# Antibody Fv variants against Synechocystis ssl0461

The binder, an antibody Fv, covers a largely helical surface of ssl0461, an uncharacterized protein from Synechocystis sp. This surface mixes aromatic and aliphatic side chains with arginines and acidic residues. All structures and binding effects described here are computed, not measured.

Target sequence: MSCRRLSTSGVLSMSVQNLSKQDVAALTAEDVAQLAQRLENDDYTDAFEGLRDWHLLRAIAFQREDLAEPYLYLLDNETYDEA

Starting design: VH: EVQLVESGGGLVQPGGSLRLSCAASGFTFSKFEMNWVRQAPGKGLEWVGEIFFISYFPTTHYAESVKGRFTISRDDSKNSLYLQMNSLKTEDTAVYYCAREVYYYVVSDDSDLSQAPWGQGTTVTVSS VL: DIVMTQTPLSLSVTPGQPASISCKSSQSFEDSFFGFYINWVLQKPGQSPQRLIYEVSNRASGVPDRFSGSGSGTDFTLKISRVEAEDVGVYYCMQSVLKLTFGQGTKLEIK

Co-folded model of the target and the binder:
């Protein structure tokens, strides 16, 4: 069975594997800004951490374009294109 | 009914150019990321590239073998996906398919994860 | 890069008998996030590819219940409980975590 639901608050500290439509709807501009800062810094210890954040931003772009719009340039990151 | 119809294939000499089209229907095309996949004669499936769904930010990514030579574009008003192929090589000979990828986090009236739309393909032959 | 390796590459099955195809990824998908991106595709002779299984184990629309998918981590399996003549073709596993990467394909034939 797919793990599509986030358990509680703190969505950006959770991976997208628990993401649901309701959980994305609860995100704030600050939540997305913190995600964007992690992607911008690109100091992940595990390459899959960065890839999870990248897919999370893509999911936000699909469901909450208003929140993702300032950060769409992060989806054109060559680091993730090379994996 | 979801349909993808590729066209524009043909015979071309090495170094030539060709433009493929994919006409989409039966779903909200503008909500989906689209892909090109190819299959050389007698070989398996190979990803060519993708284009993002946001029309004013149409981010593209390409396989290393085609980067710099191929360009993917889309026209959401015409429900159409395009592949511009330049500097063609004999190893580009293949059937080219357009494909709609469906992710579990896509939630729209077209978000039926059980659908698997691939087109019929269009054949590109690069030979002298 | 994520490499998907299928075994066997060719399979000859008596009608009515089961079949099993293995797909191993070069990267673990133990995180359930990446499991959402594992699919199986069938290409029947002379036809375009069609999706059989999405999200590891969910059958695509119109796919008979004799097809089942399972797996986690690096190991994924497609099973056909009773092979029929219409099942001939080439089966590909596919990941879409980063780009679309396909296994080499498994050609299924009837004995």
């Amino acid at each position: 069975m797919s793990c599509r639901r986030l358990s509680t608050s703190g969505v950006l500290s959770m991976s997208v594997q628990n993401l649901s439509k309701q959980d994305v709807a609860a995100l704030t501009a600050e939540d997305v800004a913190q995600l964007a800062q992690r992607l911008e810094n690109d100091d992940y210890t595990d390459a899959f951490e960065g890839l999870r954040d990248w897919h999370l931003l893509r999911a936000i772009a699909f469901q909450r374009e208003d929140l993702a719009e300032p950060y769409l340039y992060l989806l054109d990151n060559e680091t993730y294109d090379e994996a | 009914e979801v349909q993808l119809v590729e066209s524009g294939g043909g015979l071309v000499q090495p170094g030539g150019s060709l433009r493929l089209s994919c006409a989409a229907s039966g779903f909200t095309f503008s909500k989906f990321e689209m892909n090109w996949v190819r299959q050389a004669p007698g070989k398996g499936l190979e990803w060519v590239g993708e284009i993002f769904f946001i029309s004013y930010f149409p981010t593209t990514h390409y396989a290393e073998s085609v980067k710099g030579r191929f360009t993917i574009s889309r026209d959401d008003s015409k429900n159409s996906l395009y592949l511009q192929m330049n500097s063609l090589k004999t190893e580009d000979t293949a059937v080219y398919y357009c494909a709609r990828e469906v992710y579990y986090y896509v939630v729209s009236d077209d978000s039926d994860l059980s659908q698997a739309p691939w087109g019929q393909g269009t054949t590109v032959t690069v030979s002298s | 890069d994520i490499v998907m390796t299928q075994t066997p590459l060719s399979l000859s099955v008596t009608p009515g008998q089961p079949a099993s195809i293995s797909c191993k990824s070069s990267q673990s998908f133990e995180d359930s996030f990446f499991g959402f991106y594992i699919n199986w595709v069938l290409q029947k002779p002379g036809q375009s590819p069609q999706r059989l299984i999405y999200e590891v184990s969910n059958r695509a629309s119109g796919v008979p219940d004799r097809f089942s998918g399972s797996g986690s981590g690096t190991d994924f399996t497609l099973k056909i409980s009773r092979v029929e003549a219409e099942d001939v073709g080439v089966y590909y596993c596919m990941q879409s975590v980063l780009k679309l990467t396909f296994g080499q394909g498994t050609k299924l034939e009837i004995k």

Numbering runs sequentially along each chain, without an antibody numbering scheme. Binder residues are labelled VH or VL, and unlabelled residues belong to the target. Each candidate is made from, and compared with, the baseline: the best design so far.

At the start, VL loops cover F48, L51, R52 and H55, while VH loops cover R58, A59, F62, L72 and L75. Salt bridges include VH E33 with R58 and VL D31 with R52.

## 1. VH Y104D and VL F36Y

VH Y104 in CDR-H3 grazes Q17 and L19, and VL F36 in CDR-L1 rests on Q17. Together, the mutations impair predicted binding, and the starting design remains the baseline.

No reliable pose emerges. Replacing a ring with a short, charged side chain may be costly, but this pair does not separate the two effects.

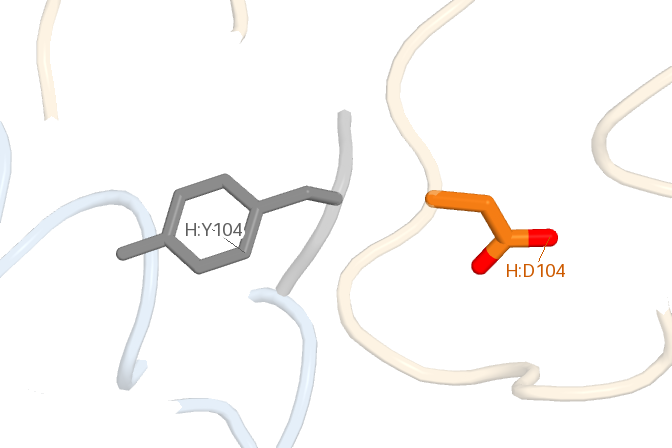
VH Y104D is overlaid with the old side chain in gray and the new in orange; target residues, blue elsewhere, are too distant to appear. Only one of the repeated predictions is pictured each time, with dashes for its possible hydrogen bonds; only those that persist from model to model count as bonds in the text.

## 2. VH F52W/S55V/Y104W

In CDR-H2, VH F52 lies against R58 and L75, while VH S55 has no stable contact. VH Y104 only skims Q17 and L19. With these mutations, binding is predicted to improve, and all three enter the baseline.

VH W52 meets W54 and L75, VH W104 reaches V24 and A59, and VH V55 has no steady partner. The binder shifts, adding contact between VH Y105 and F62 but losing the hydrogen bond from VL K99 to D81. The larger rings plausibly bury more nonpolar surface, although no single mutation can take the credit.

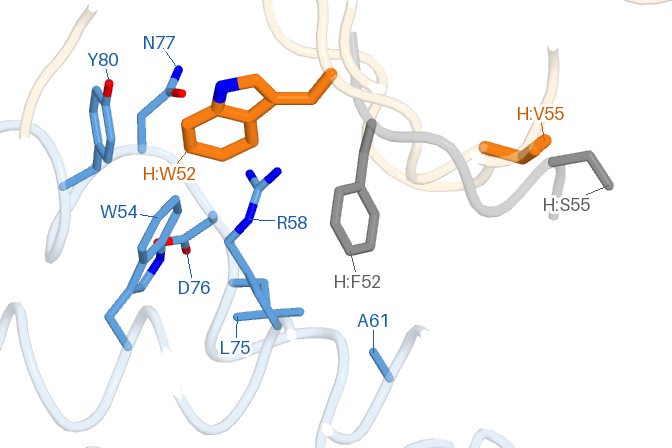
VH F52W/S55V is shown with target W54, R58, A61 and L75.

## 3. VH W52F and VL S32I

VH W52 contacts W54 and L75, whereas VL S32 in CDR-L1 has no regular partner. Predicted affinity stands about level with the baseline, which is kept.

In a shifted pose, VH F52 returns to R58 and L75, VL I32 finds L12, and VH K31 forms a salt bridge with E65. Either phenylalanine is adequate here or the added contacts offset the smaller ring.

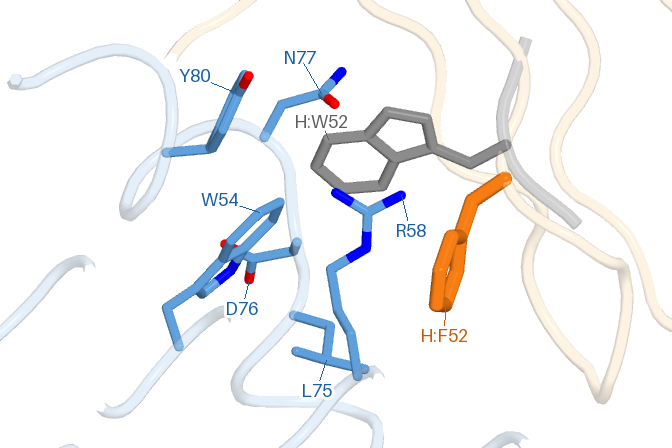
VH W52F is shown with target W54, R58 and L75.

## 4. VH W52M/Y105F/S108D

VH W52 sits against W54 and L75. In CDR-H3, VH Y105 covers A59 and F62, and VH S108 makes no lasting contact. For this candidate, computed affinity falls, so the baseline holds.

VH M52 keeps only W54, VH F105 retains both partners, and VH D108 engages nothing consistently. Loss of the indole ring or the tyrosine hydroxyl could outweigh the contacts gained elsewhere in CDR-H2.

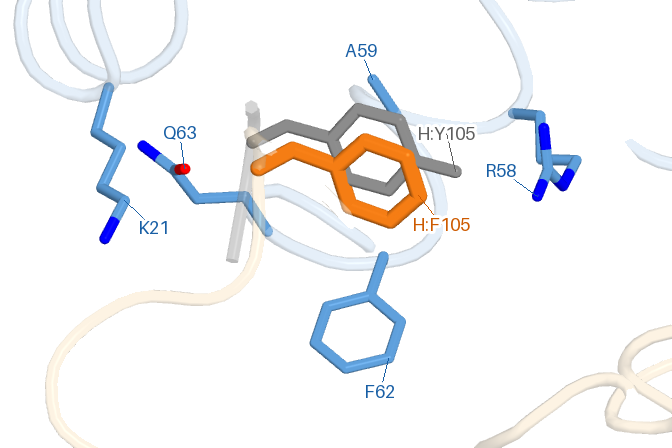
VH Y105F appears beside target R58, A59 and F62.

## 5. VH Y103Q/W104I

In CDR-H3, VH Y103 brushes R58 and VH W104 lies on V24 and A59. Introducing the pair severely impairs predicted binding, and neither mutation is kept.

The binder cannot be placed with confidence. The adjacent rings may supply both loop shape and contact area that glutamine and isoleucine cannot match.

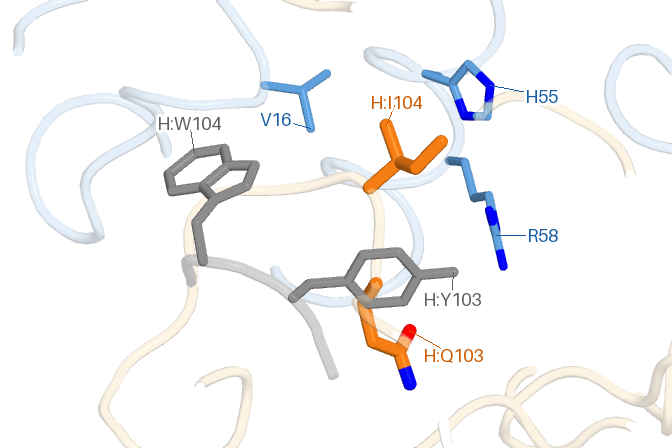
VH Y103Q/W104I is overlaid near target V16, H55 and R58.

## 6. VH W52M/S108T and VL F36S

VH W52 touches W54 and L75, VH S108 has no stable partner, and VL F36 just reaches L19. If these mutations were made, binding would be expected to suffer. The baseline is unchanged.

VH M52 contacts W54, R58 and Y80, VH T108 grazes K21, and VL S36 disengages. As the pose shifts, VH W104 leaves V24 and the salt bridge from VL D31 to R52 breaks. These indirect losses may explain the decline.

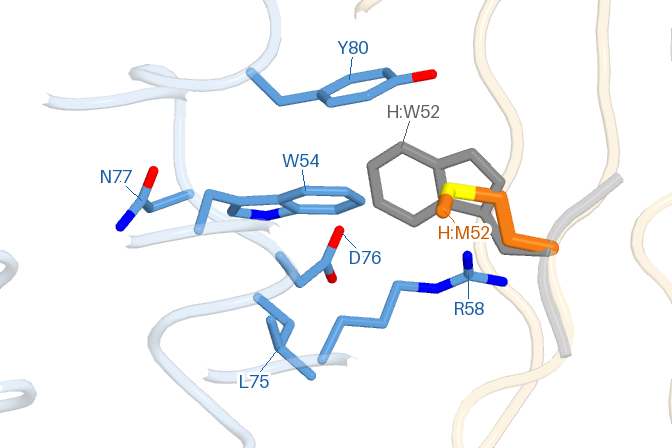
VH W52M is drawn with target W54, R58, L75 and Y80.

## 7. VL L98F

VL L98 in CDR-L3 rests against L51 and A83. Modelled affinity after the mutation is roughly level with the baseline, and the candidate is set aside.

VL F98 keeps both partners and adds Y80, and VH Y105 gains a hydrogen bond to R58, but VL V97 loses L51. The site seems to accommodate a ring, with gains and losses cancelling.

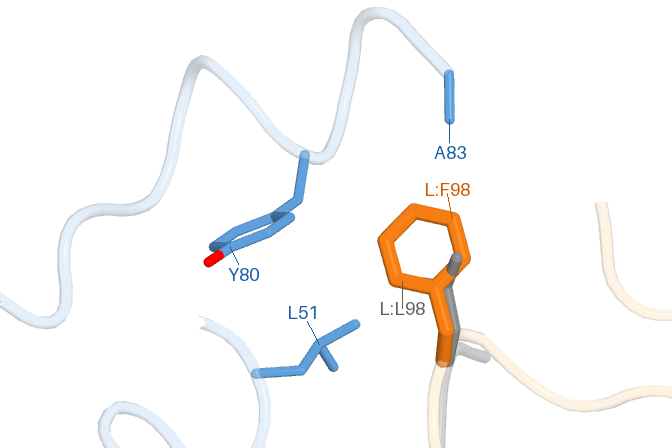
VL L98F is shown with target L51, Y80 and A83.

## 8. VH E50I and VL Y37H

VH E50 in CDR-H2 has no persistent contact, while VL Y37 in CDR-L1 lies against H55. Predicted affinity for this variant falls sharply, and the baseline stays.

There is no dependable pose to interpret. The smaller, more polar histidine may cover H55 poorly, or removing the glutamate may disturb the binder's own loops.

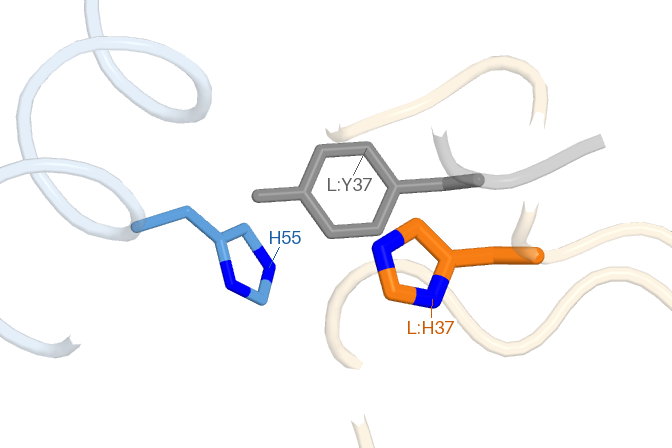
VL Y37H is shown with target H55.

## 9. VL F33E

VL F33 in CDR-L1 spans L19, R52 and H55. On its own, this mutation greatly impairs predicted binding and is not retained.

VL E33 contacts Q17 and L19 and hydrogen-bonds to the L19 backbone, leaving R52 and H55. The pose shifts, and VL D31 loses its salt bridge. A nearby arginine thus does not guarantee that an acid will pair with it; R52 and H55 appear to prefer a flat ring to lie against.

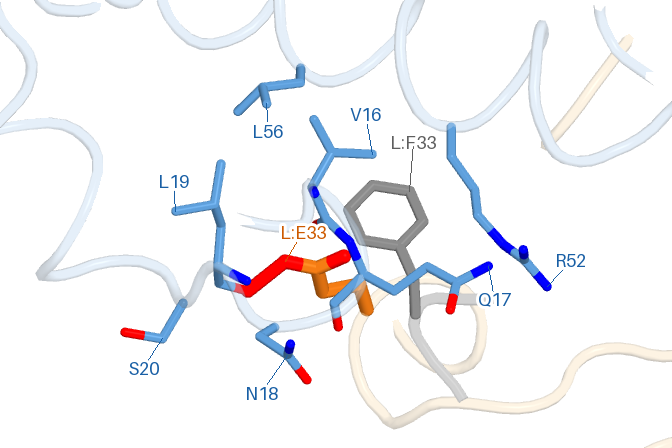
VL F33E appears with target Q17, L19 and R52.

## 10. VH W52Y/F53W and VL S32T

VH W52 meets W54 and L75, its neighbor VH F53 skims R58, and VL S32 lacks a steady contact. With these changes, binding is predicted to be compromised, so the baseline stands.

VH Y52 contacts W54 and R58 and hydrogen-bonds to D81, VL T32 hydrogen-bonds to N18, and VH W53 finds no stable partner. In the shifted pose, VH Y52 misses L75 and VH V106 loses F62. New hydrogen bonds, which must compete with water, may not repay that lost nonpolar contact.

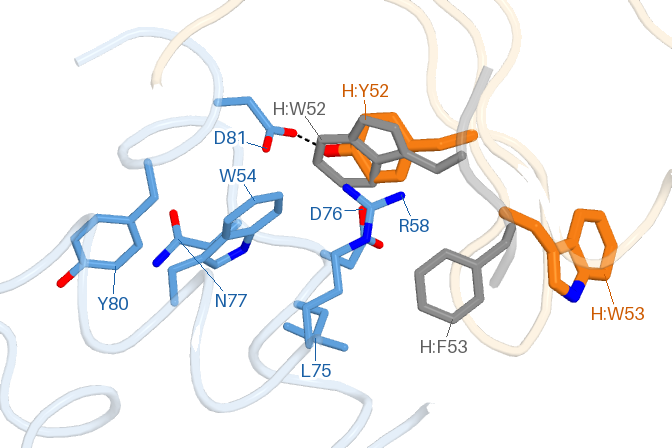
VH W52Y/F53W is drawn with target W54, R58, L75 and D81.

## 11. VH Y105L and VL Y37Q/K99P

VH Y105 covers A59 and F62, VL Y37 covers H55, and VL K99 in CDR-L3 has no lasting contact. Computed affinity stands far below the baseline, and the candidate is dropped.

No trustworthy pose results. Removing two interface rings is a likely cause, though proline could also distort CDR-L3.

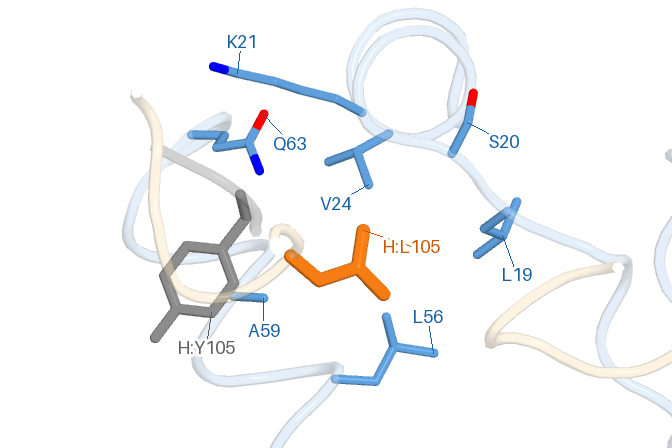
VH Y105L is shown with target K21, V24, A59 and Q63.

## 12. VL S32D

VL S32 makes no consistent contact with the target. With aspartate here, predicted affinity stays about level, and the baseline keeps serine.

VL D32 only brushes M14, S15 and V16, with no salt bridge, which suggests a tolerant edge position. Changes elsewhere, including a hydrogen bond from VH Y56 to E69, bring no evident net benefit.

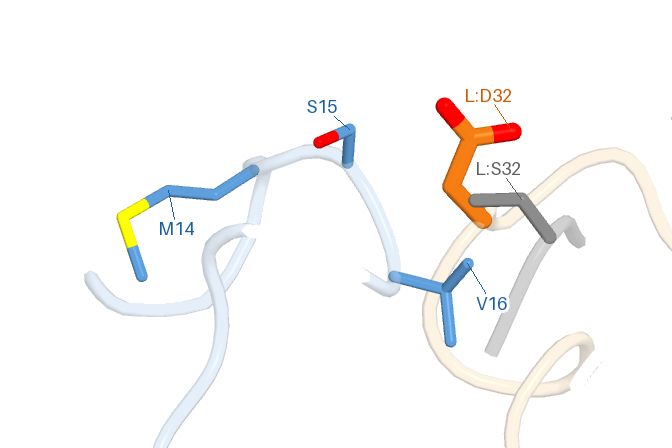
VL S32D appears beside target M14, S15 and V16.

## 13. VL F36Y

VL F36 makes only glancing contact with L19. Introduced alone, the mutation slightly improves predicted binding and joins the baseline.

VL Y36 hydrogen-bonds to the L19 backbone, and VH E50 gains contact with Y80. Tyrosine probably suits this target loop because it keeps the ring while offering a hydroxyl to an available backbone group. This also points to VH Y104D as the liability in candidate 1, although the background differs.

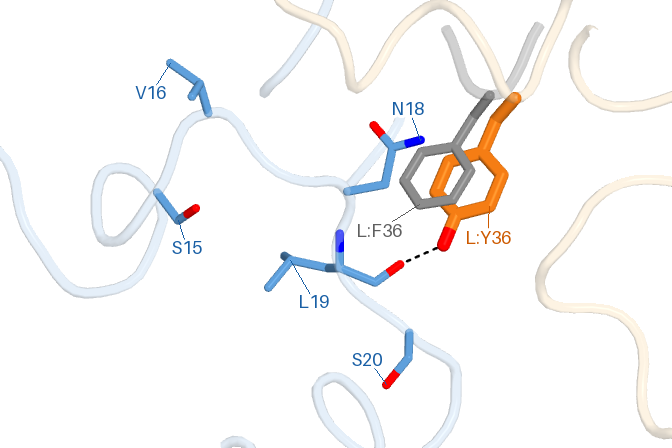
VL F36Y is shown with target N18, L19 and S20.

## 14. VH W104L/Y105V/L113R

Within CDR-H3, VH W104 contacts S20, V24 and A59, VH Y105 contacts A59 and F62, and VH L113 has no steady partner. These mutations would be expected to compromise binding severely, and none is carried forward.

The binder adopts a different pose, with VH L104 on H55, VH V105 grazing Q17 and L19, and VH R113 unengaged. Smaller aliphatic side chains seem unable to hold the loop over A59, though the added charge may also contribute.

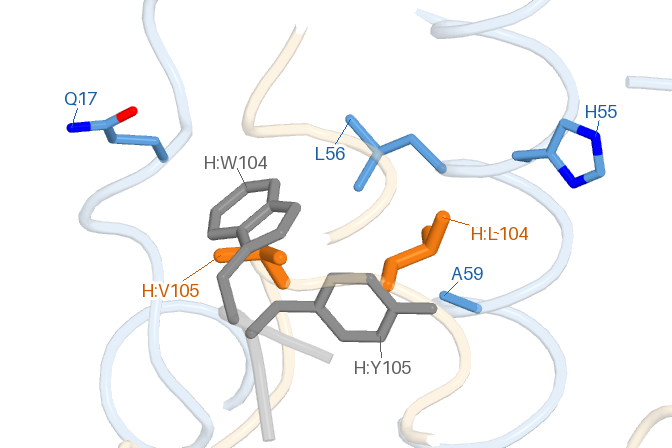
VH W104L/Y105V is overlaid near target Q17, H55, L56 and A59.

## 15. VL Y37N/L98F/K99M

VL Y37 lies on H55 and VL L98 on L51 and Y80. VL K99 also touches Y80 and hydrogen-bonds to it through its own backbone. Modelled affinity stands far below the baseline, which is retained.

The pose is too uncertain to assign contacts. Since VL L98F alone is about neutral in candidate 7, suspicion falls on the other two mutations. Every candidate replacing VL Y37 fares much worse, but none isolates it.

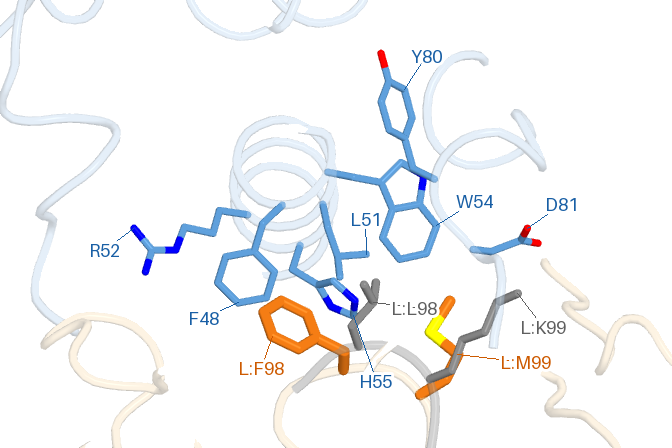
VL L98F/K99M is overlaid near target F48, L51, Y80 and D81.

## 16. VL L98F/L100P

VL L98 contacts L51 and Y80, while VL L100, also in CDR-L3, has no regular contact. For this pair, predicted affinity rises, and the candidate becomes the baseline.

VL F98 now reaches F48, L51, T79 and E82, and VL P100 lightly touches Y80. VL K99 gains D81, VH V55 gains E65, and VH Y105 hydrogen-bonds to R58. Given candidate 7, proline may help by restricting the loop so that the ring sits better, but it is not tested alone.

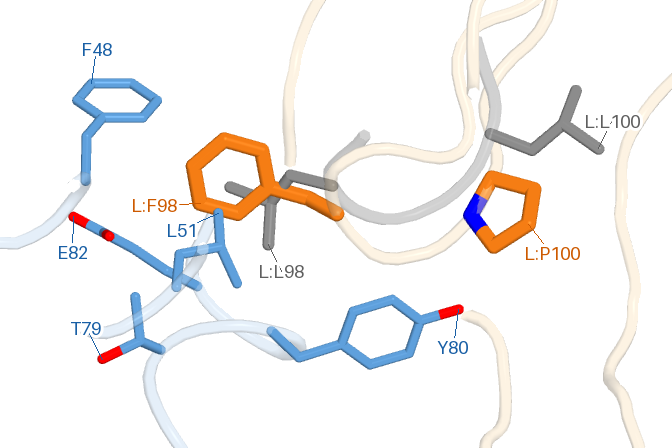
VL L98F/L100P is drawn with target F48, L51, T79, Y80 and E82.

## 17. VH F53M/Y105F

VH F53 rests on F62, while VH Y105 covers A59 and F62 and hydrogen-bonds to R58. Together, the mutations strongly impair predicted binding, leaving the baseline in place.

VH M53 loses steady contact. VH F105 keeps A59 and F62 and makes a backbone hydrogen bond to Q63, but lacks the hydroxyl for R58. Farther away, VL F34 loses L51 and VL F98 loses F48. A looser hold around R58 and F62 may spread across the interface, despite new CDR-H2 contacts with E65 and E69.

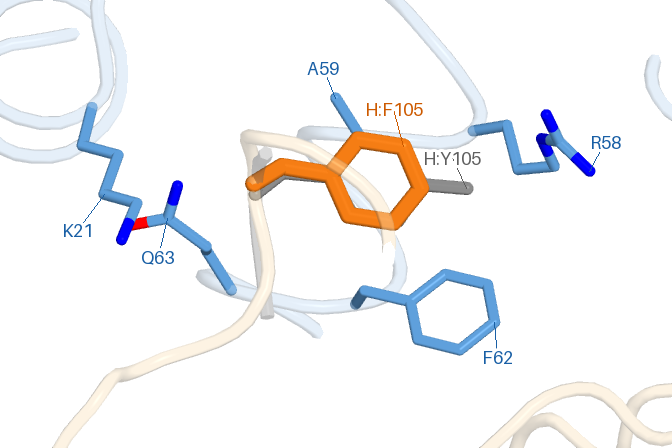
VH Y105F is shown with target R58, A59, F62 and Q63.

## Final design

Candidate 16 is the best overall, carrying VH F52W/S55V/Y104W and VL F36Y/L98F/L100P. Its predicted binding is far better than that of the starting design, and its interface is modelled with moderate confidence.

Final sequence: VH: EVQLVESGGGLVQPGGSLRLSCAASGFTFSKFEMNWVRQAPGKGLEWVGEIWFIVYFPTTHYAESVKGRFTISRDDSKNSLYLQMNSLKTEDTAVYYCAREVYWYVVSDDSDLSQAPWGQGTTVTVSS VL: DIVMTQTPLSLSVTPGQPASISCKSSQSFEDSFFGYYINWVLQKPGQSPQRLIYEVSNRASGVPDRFSGSGSGTDFTLKISRVEAEDVGVYYCMQSVFKPTFGQGTKLEIK

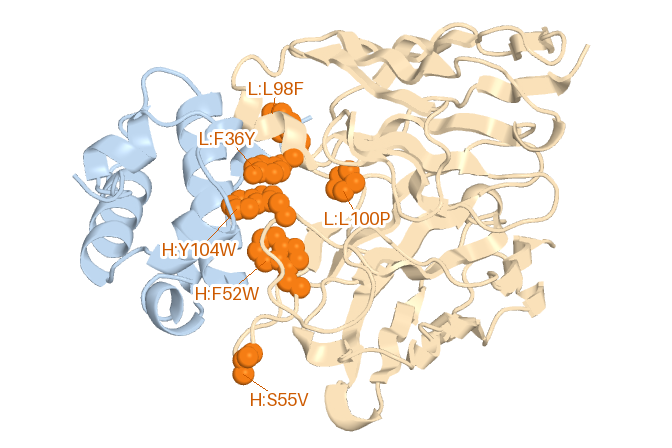
The final complex shows the target in pale blue and the binder in pale orange, with side chains that differ from the start as orange spheres.

## What the target favors

The predictions favor broad aromatic coverage of the helices. On one side, VH W104 covers V24 and A59, VH Y105 and VH F53 meet F62, and VH W52 spans W54, R58 and L75, where phenylalanine may also serve. On the other, VL F33 and VL Y37 cover H55, while VL F34 and VL F98 cover F48 and L51. The gain with VL F98 appears only alongside VL P100.

Polar groups seem most useful when they accompany a ring, as with VL Y36 at the L19 backbone and VH Y105 at R58. The favored design also preserves the salt bridges from VH E33 to R58 and from VL D31 to R52, whereas VL S32 appears open to substitution.

The predictions disfavor exchanging interface rings for smaller aliphatic, polar or charged side chains. That evidence is direct for VL F33E and comes from combined mutations at VL 37, VH 52, VH 53 and VH 103 to 105. On this surface, a new hydrogen bond is not expected to make up for lost aromatic packing.